How can one small protein grip a greasy helix, a serine-rich loop and a sheet that mixes aromatic with polar side chains? That is the problem this site on a cystatin domain-containing protein from Old World monkeys (Cercopithecidae) poses to a 65-residue helical minibinder. All structures and binding outcomes here are computed, not measured.

Target sequence: MAWPMRAPLLLLTALMVILARSASAQSRLTSSGSIHGADLNDKSVQRVLNFTISEYNKDISKDEYYSRPLQVMAAYQQVVGGVNYYFNVKFGRTTCTKSQSSLDNCPFNDQPELKEEELCSFQINEVSQENKISILNYKCRKV

Starting binder: MSKFERKMAKLIFKLLKEDGKSAEEFKEFFEKNNVNANLFFAVYKSDNSDDSKVEFMADILRMAQ

Predicted complex (target, then binder):
């Protein structure tokens, strides 16, 4: 109850502070290509998402357990010379460890003390050739 | 509830487009409220129509909770 009331009020008050500061104008010089929803059934989208999941487990998550998506909350793409992708993913911890030689069957861990979920946003760039995908930005928080 | 986020998105869009506010002026606000600033400004800078931009921006604000 307090959270929904506080969230809209915080947005309004912070916006009012921004307006009161009256910052100097900056020119708007660039436009990017159109942004659209990404089709999770598309092979290129799946490839980039799989890369993102791999990088999350390799370099972003410090957990000893492997995590996989519980839900892809949002997926967008934008053609700019290559392609930019934006994924919002809720990860769930699995019963597999990252040290296992096979990750073919990794059910989610549903034991309360081992259950972990993390919500992440990613900005990904794919160069026009398929063999160069990189994470430009990410932010994760436990939920 | 979705009407509030749409109103907020329209306001921010106007501030960026018509009143000369910069992306940097919103960064602290977006960080404090868990708004995906990178996606928000990618939408703003895109070739999408103004109406499409506002609808995407509202969705992004709604995801911030």
């Amino acid at each position: 109850m307090a959270w929904p009331m506080r969230a809209p009020l915080l947005l309004l008050t912070a916006l009012m502070v921004i307006l009161a500061r009256s910052a100097s104008a900056q020119s708007r010089l660039t436009s990017s290509g159109s942004i659209h929803g990404a089709d999770l059934n598309d092979k290129s989208v799946q490839r980039v998402l799989n890369f993102t999941i791999s990088e999350y487990n390799k370099d972003i998550s410090k957990d000893e357990y492997y995590s996989r998506p519980l839900q892809v909350m949002a997926a967008y793409q934008q053609v700019v010379g290559g392609v930019n992708y934006y994924f919002n993913v809720k990860f769930g911890r699995t019963t597999c460890t990252k040290s296992q030689s096979s990750l073919d069957n990794c059910p989610f861990n549903d034991q309360p003390e081992l259950k972990e979920e993390e919500l992440c946003s990613f900005q990904i760039n794919e160069v026009s050739q398929e063999n160069k995908i990189s994470i430009l930005n990410y932010k994760c928080r436990k939920v | 509830m979705s009407k509030f986020e749409r109103k907020m998105a329209k306001l921010i869009f106007k501030l960026l487009k018509e009143d000369g506010k910069s992306a940097e002026e919103f960064k602290e606000f977006f960080e404090k409220n868990n708004v995906n600033a990178n996606l928000f400004f990618a939408v703003y800078k895109s070739d999408n129509s103004d109406d499409s931009k506002v609808e995407f921006m509202a969705d992004i604000l709604r995801m911030a909770q």

Each mutant is built on the current lead, initially the starting binder, and compared with it. Replacements are always in the binder.

## Mutant 1

Problem: Glu25 in helix 2 grazes target Ile18, and loop residue Asn36 hydrogen-bonds to target Asn88. What do p.Glu25Pro and p.Asn36Asp do together?

Solution: The pair is expected to enhance affinity and is carried forward. The binder shifts, Pro25 has no stable contact, and Asp36 keeps the hydrogen bond while also meeting target Ser121. Neither replacement can be credited from this mutant alone.

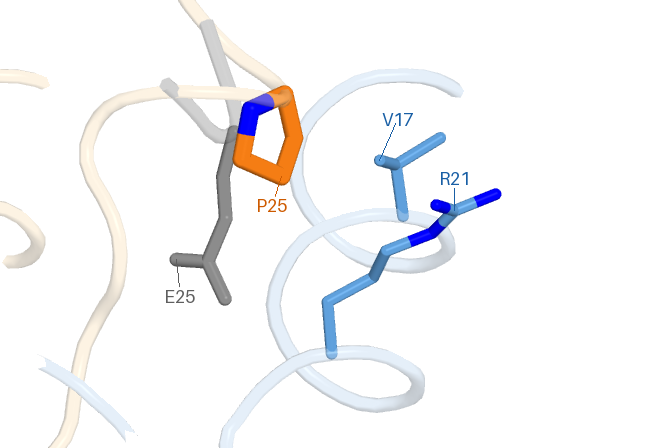
p.Glu25Pro near target Val17 and Arg21, overlaid on the new pose, with the old side chain gray, the new orange and target residues blue. In every panel, a dashed line is a polar contact in that particular model; some don't hold up in repeat predictions, and the text doesn't count them.

## Mutant 2

Problem: Asp59 in helix 4 only brushes target Tyr76. Does p.Asp59Ala matter?

Solution: The mutant is a far poorer predicted binder and cannot be reliably placed on the target. The carboxylate may matter more than its slight contact suggests.

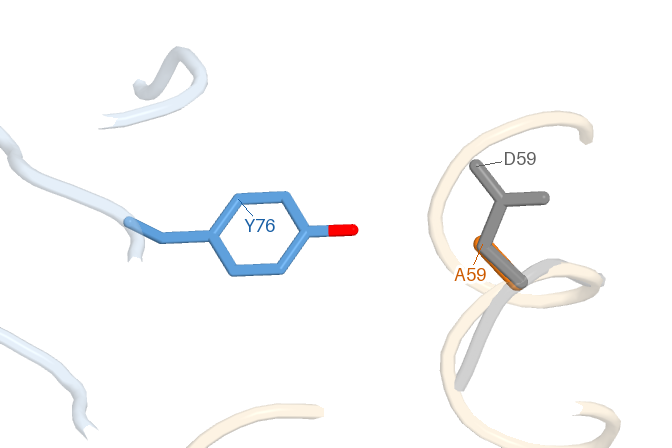
p.Asp59Ala beside target Tyr76, overlaid on the earlier pose.

## Mutant 3

Problem: Asn33 in helix 2 grazes target Arg6, while loop residues Asp36 and Ser46 meet target Asn88 and Ile35, respectively. What follows from p.Asn33Trp, p.Asp36Ser and p.Ser46Phe?

Solution: They are expected to reduce affinity sharply. No convincing complex forms. Crowding at position 46 or loss of the carboxylate could be responsible, but the effects are entangled.

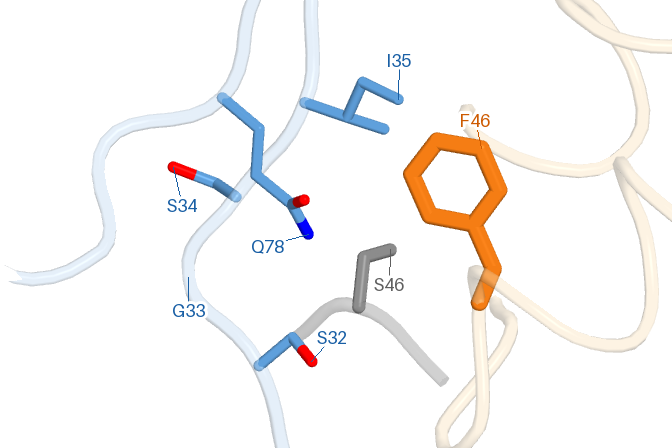
p.Ser46Phe on the earlier pose, with target Ser32 to Ile35 and Gln78.

## Mutant 4

Problem: Phe56 in helix 4 lies against target Ile35, His36 and Tyr76. How does p.Phe56Ile fare?

Solution: It is far superior by the score and becomes the current lead. Of those partners, Ile56 retains only Tyr76. A compact hydrophobic group may fit more comfortably, although the contacts alone do not explain the gain.

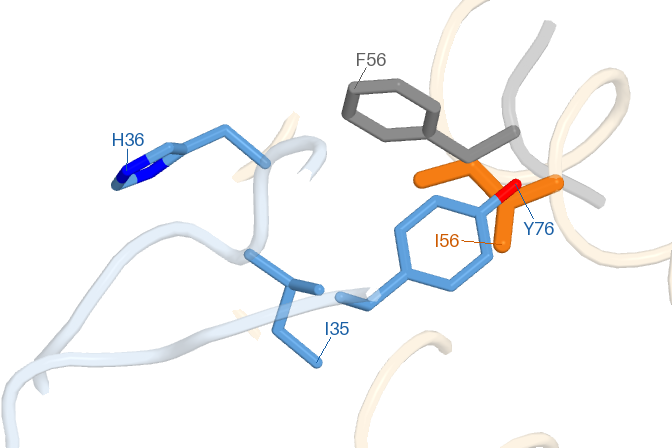
p.Phe56Ile with target Ile35, His36 and Tyr76.

## Mutant 5

Problem: Glu18 in helix 1 has no lasting partner, loop residue Lys21 hydrogen-bonds to target Ala20's backbone, and Lys45 in helix 3 skims the serine-rich loop. What about p.Glu18Tyr, p.Lys21Asn and p.Lys45Arg?

Solution: Predicted affinity is about the same, so the lead stays. In a shifted pose, Tyr18 meets target Ile18 and Arg45 bonds backbone to backbone with target Ser32, while Asn21 lacks lysine's hydrogen bond. Gains and losses may cancel.

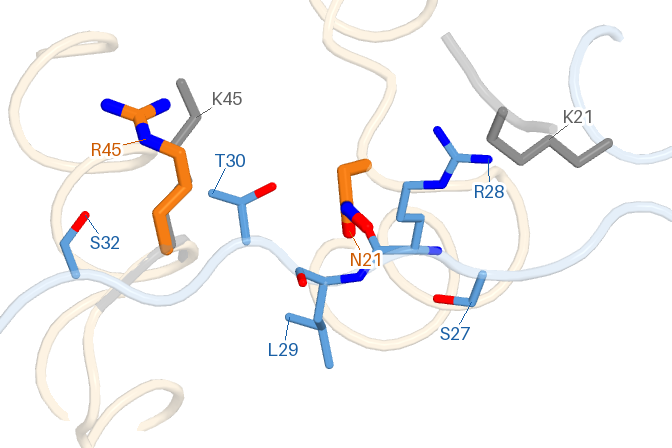
p.Lys21Asn and p.Lys45Arg on the new pose, with target Ser27 to Thr30 and Ser32.

## Mutant 6

Problem: Tyr44 in helix 3 makes no consistent target contact. What does p.Tyr44Leu change?

Solution: The score hardly moves, and the replacement is not kept. Leu44 reaches target Leu29, but this hydrophobic contact apparently adds little.

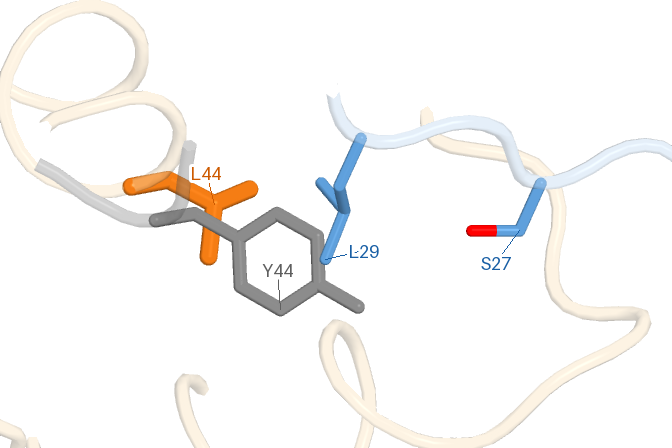
p.Tyr44Leu with target Ser27 and Leu29.

## Mutant 7

Problem: Loop residue Ser22 rests on target Ser24, and Asn38 in helix 3 brushes target Tyr86, Gln123 and Asn137. How do p.Ser22Leu and p.Asn38Phe compare?

Solution: This mutant is inferior by the score. Leu22 meets target Ala20, and Phe38 lies against target Gln123 and Asn137. The ring may suit these amides poorly, though either replacement could be responsible.

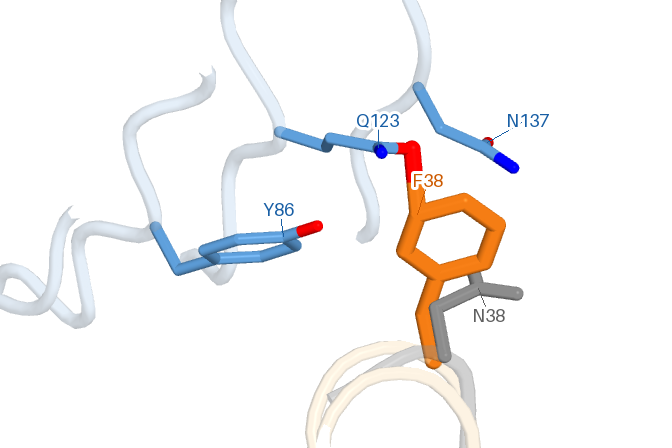
p.Asn38Phe with target Tyr86, Gln123 and Asn137.

## Mutant 8

Problem: What happens with p.Ser22Leu alone, replacing the serine that touches target Ser24?

Solution: Predicted binding is essentially unchanged, and the lead stands. The binder repositions, bringing Leu22 against target Met16. Suspicion for the previous loss therefore falls on Phe38.

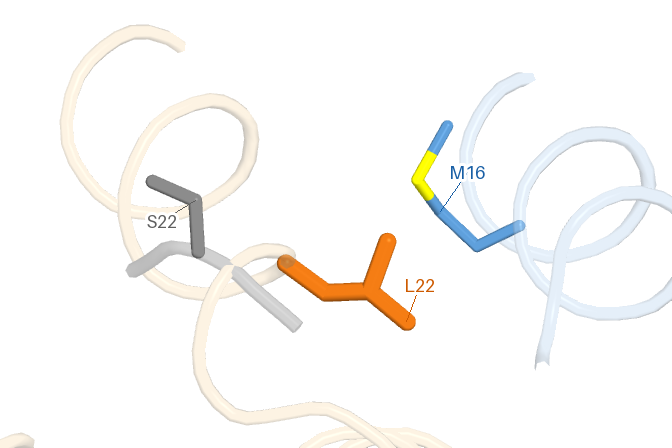
p.Ser22Leu on the new pose, with target Met16.

## Mutant 9

Problem: Ser22 touches target Ser24, and the backbone of Glu31 in helix 2 hydrogen-bonds to target Lys139. What comes of p.Ser22Ala with p.Glu31Pro?

Solution: A much poorer predicted binder results. Neither new residue holds a contact, the pose moves, and Asp36 loses target Asn88 and Ser121. Proline, lacking a backbone amide hydrogen, may disturb the helix, but it is not tested alone.

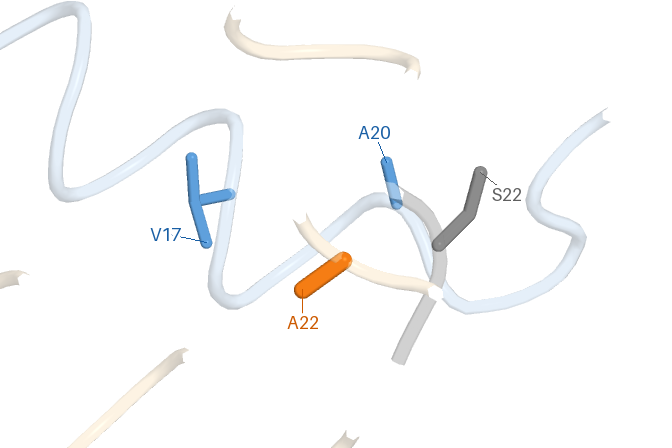
p.Ser22Ala on the new pose, with target Val17 and Ala20.

## Mutant 10

Problem: Lys21 contacts target Ala20 and Arg21, while Phe26 in helix 2 has no regular partner. What do p.Lys21His and p.Phe26Trp do?

Solution: They leave the score about level and are set aside. His21 only grazes target Ser24, while Trp26 meets target Ala14, perhaps trading one contact for another.

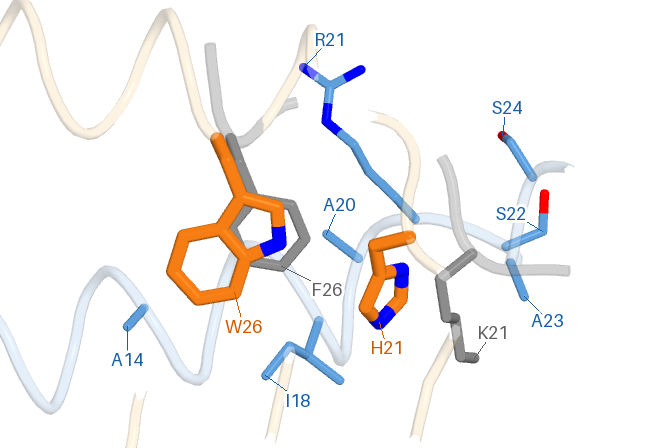
p.Lys21His and p.Phe26Trp with target Ala14, Ile18 and Ala20 to Ser24.

## Mutant 11

Problem: Asn38 lightly touches target Tyr86, Gln123 and Asn137. What does p.Asn38Phe do by itself?

Solution: It is expected to reduce affinity. Phe38 presses against target Asn137, plausibly covering a polar group without offering it a hydrogen bond.

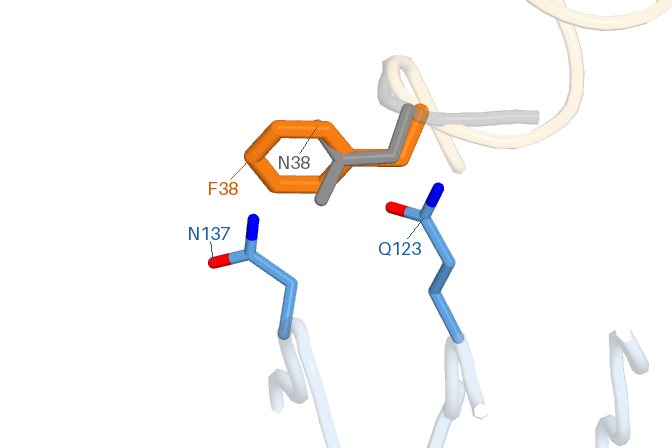
p.Asn38Phe with target Gln123 and Asn137.

## Mutant 12

Problem: Phe4 in helix 1 contacts target Arg6, Ser46 contacts target Ile35, and neighbouring Asp47 skims target Ser31 to Ser34. How do p.Phe4Trp, p.Ser46Arg and p.Asp47Tyr fare?

Solution: By the score they are far inferior. The binder has no dependable placement. As in mutant 3, a large residue replaces Ser46, which suggests limited room without proving it.

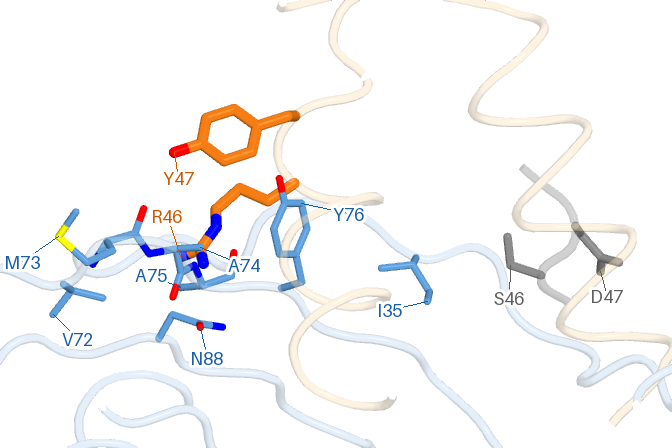
p.Ser46Arg and p.Asp47Tyr on the earlier pose, with target Ile35, Val72 to Tyr76 and Asn88.

## Mutant 13

Problem: Neither Ala23 nor Phe29 in helix 2 steadily touches the target. What follows from p.Ala23Arg and p.Phe29Trp?

Solution: Expected affinity is similar, and the lead is retained. Arg23 and Trp29 merely brush target Leu29 and Thr13, respectively, probably too lightly to matter.

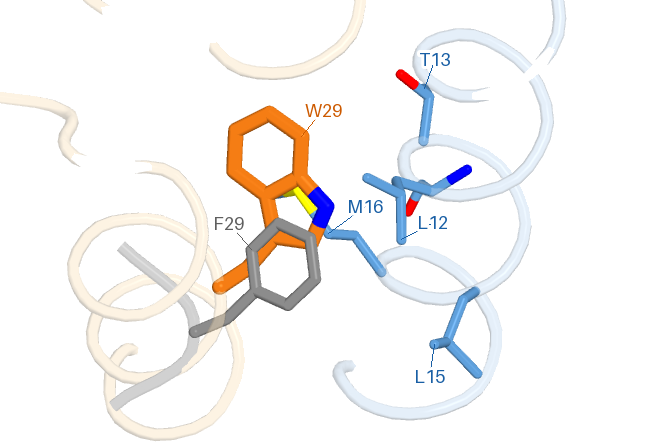
p.Phe29Trp with target Leu12, Thr13, Leu15 and Met16.

## Mutant 14

Problem: Asp36 hydrogen-bonds to target Asn88 and touches target Ser121. What does the reversal p.Asp36Asn do?

Solution: It gives a poorer predicted binder. Asn36 keeps the hydrogen bond but loses Ser121 as the pose shifts. This isolates a preference for aspartate, whose charge may help seat the loop on the sheet.

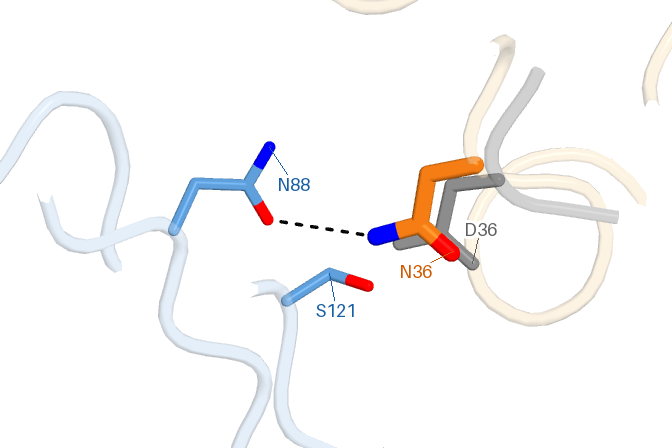
p.Asp36Asn with target Asn88 and Ser121.

## Mutant 15

Problem: Glu5 and Phe13 in helix 1, like Phe29, lack stable target contacts. What about p.Glu5Leu, p.Phe13Leu and p.Phe29Ile?

Solution: The trio is expected to enhance affinity, making this the current lead. In a shifted pose, Ile29 nestles among target Leu11, Ala14, Leu15 and Ile18, and helix 1 gains hydrophobic contacts, though not through either new leucine. Better packing between helices is a likely reason, but no replacement is isolated.

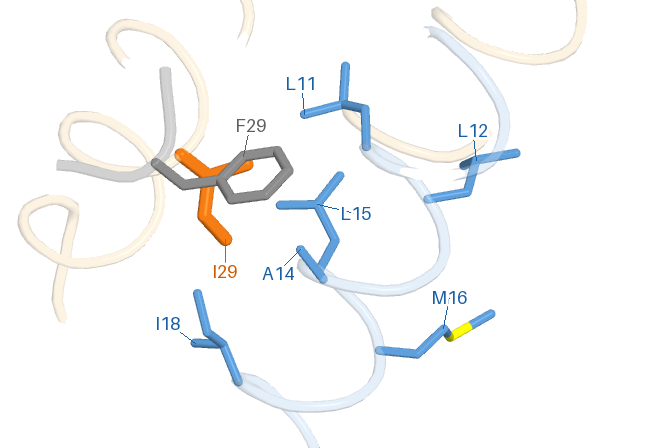
p.Phe29Ile with target helix residues including Leu11, Ala14, Leu15 and Ile18.

## Mutant 16

Problem: Loop residue Asn48 hydrogen-bonds to target Ile35's backbone, and Ala64 in helix 4 grazes target Arg141. What do p.Asn48Leu and p.Ala64Ser bring?

Solution: The mutant is far inferior by the score, with no trustworthy pose. Leucine's side chain cannot hydrogen-bond, a plausible cause, although Ser64 may contribute.

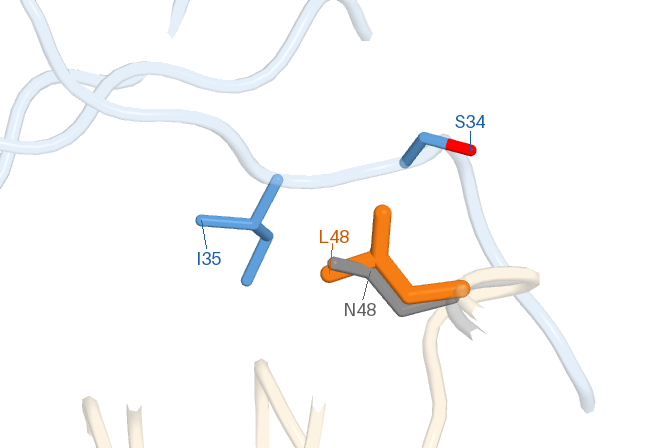
p.Asn48Leu on the earlier pose, with target Ser34 and Ile35.

## Mutant 17

Problem: Asn38 now rests against target Asn137. How does p.Asn38Asp compare?

Solution: Predicted affinity barely changes, so the lead keeps asparagine. Asp38 hydrogen-bonds to target Asn137 and touches target Gln123. This patch seems to accept small polar residues more readily than phenylalanine.

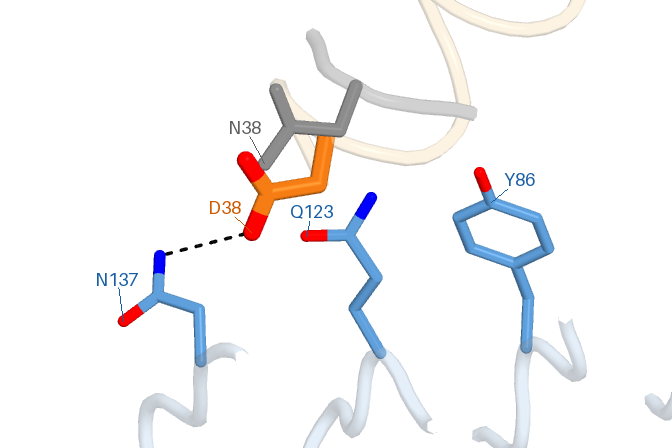
p.Asn38Asp with target Tyr86, Gln123 and Asn137.

## The resulting design

The best design overall is mutant 15, a far better predicted binder than the start, with a confidently modelled interface. It carries p.Glu5Leu, p.Phe13Leu, p.Glu25Pro, p.Phe29Ile, p.Asn36Asp and p.Phe56Ile.

Final binder: MSKFLRKMAKLILKLLKEDGKSAEPFKEIFEKNNVDANLFFAVYKSDNSDDSKVEIMADILRMAQ

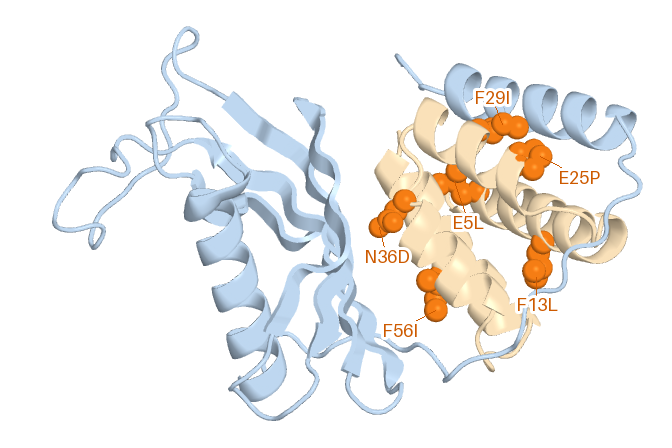
The final complex, with the target pale blue, the binder pale orange and side chains that differ from the start as orange spheres.

Against the target's helix, the predictions favor a hydrophobic binder face that includes Phe4, Met8, Leu11, Ile12, Phe26 and Ile29. On the sheet, the clearest preferences are isoleucine over phenylalanine at binder position 56, beside target Tyr76, and aspartate over asparagine at 36, beside target Asn88. They also favor keeping binder Asp59, which hydrogen-bonds to Tyr76 in the final model, and a small polar residue at 38. Along the target's loop, binder Ser46 and Asn48 appear worth preserving, though that evidence comes from combined replacements.

The predictions argue against alanine at binder position 59 and phenylalanine at 38 and, less certainly, against bulk at 46, leucine at 48 and proline at 31. Side chains that match the local shape and polarity seem to count for more here than added contacts alone.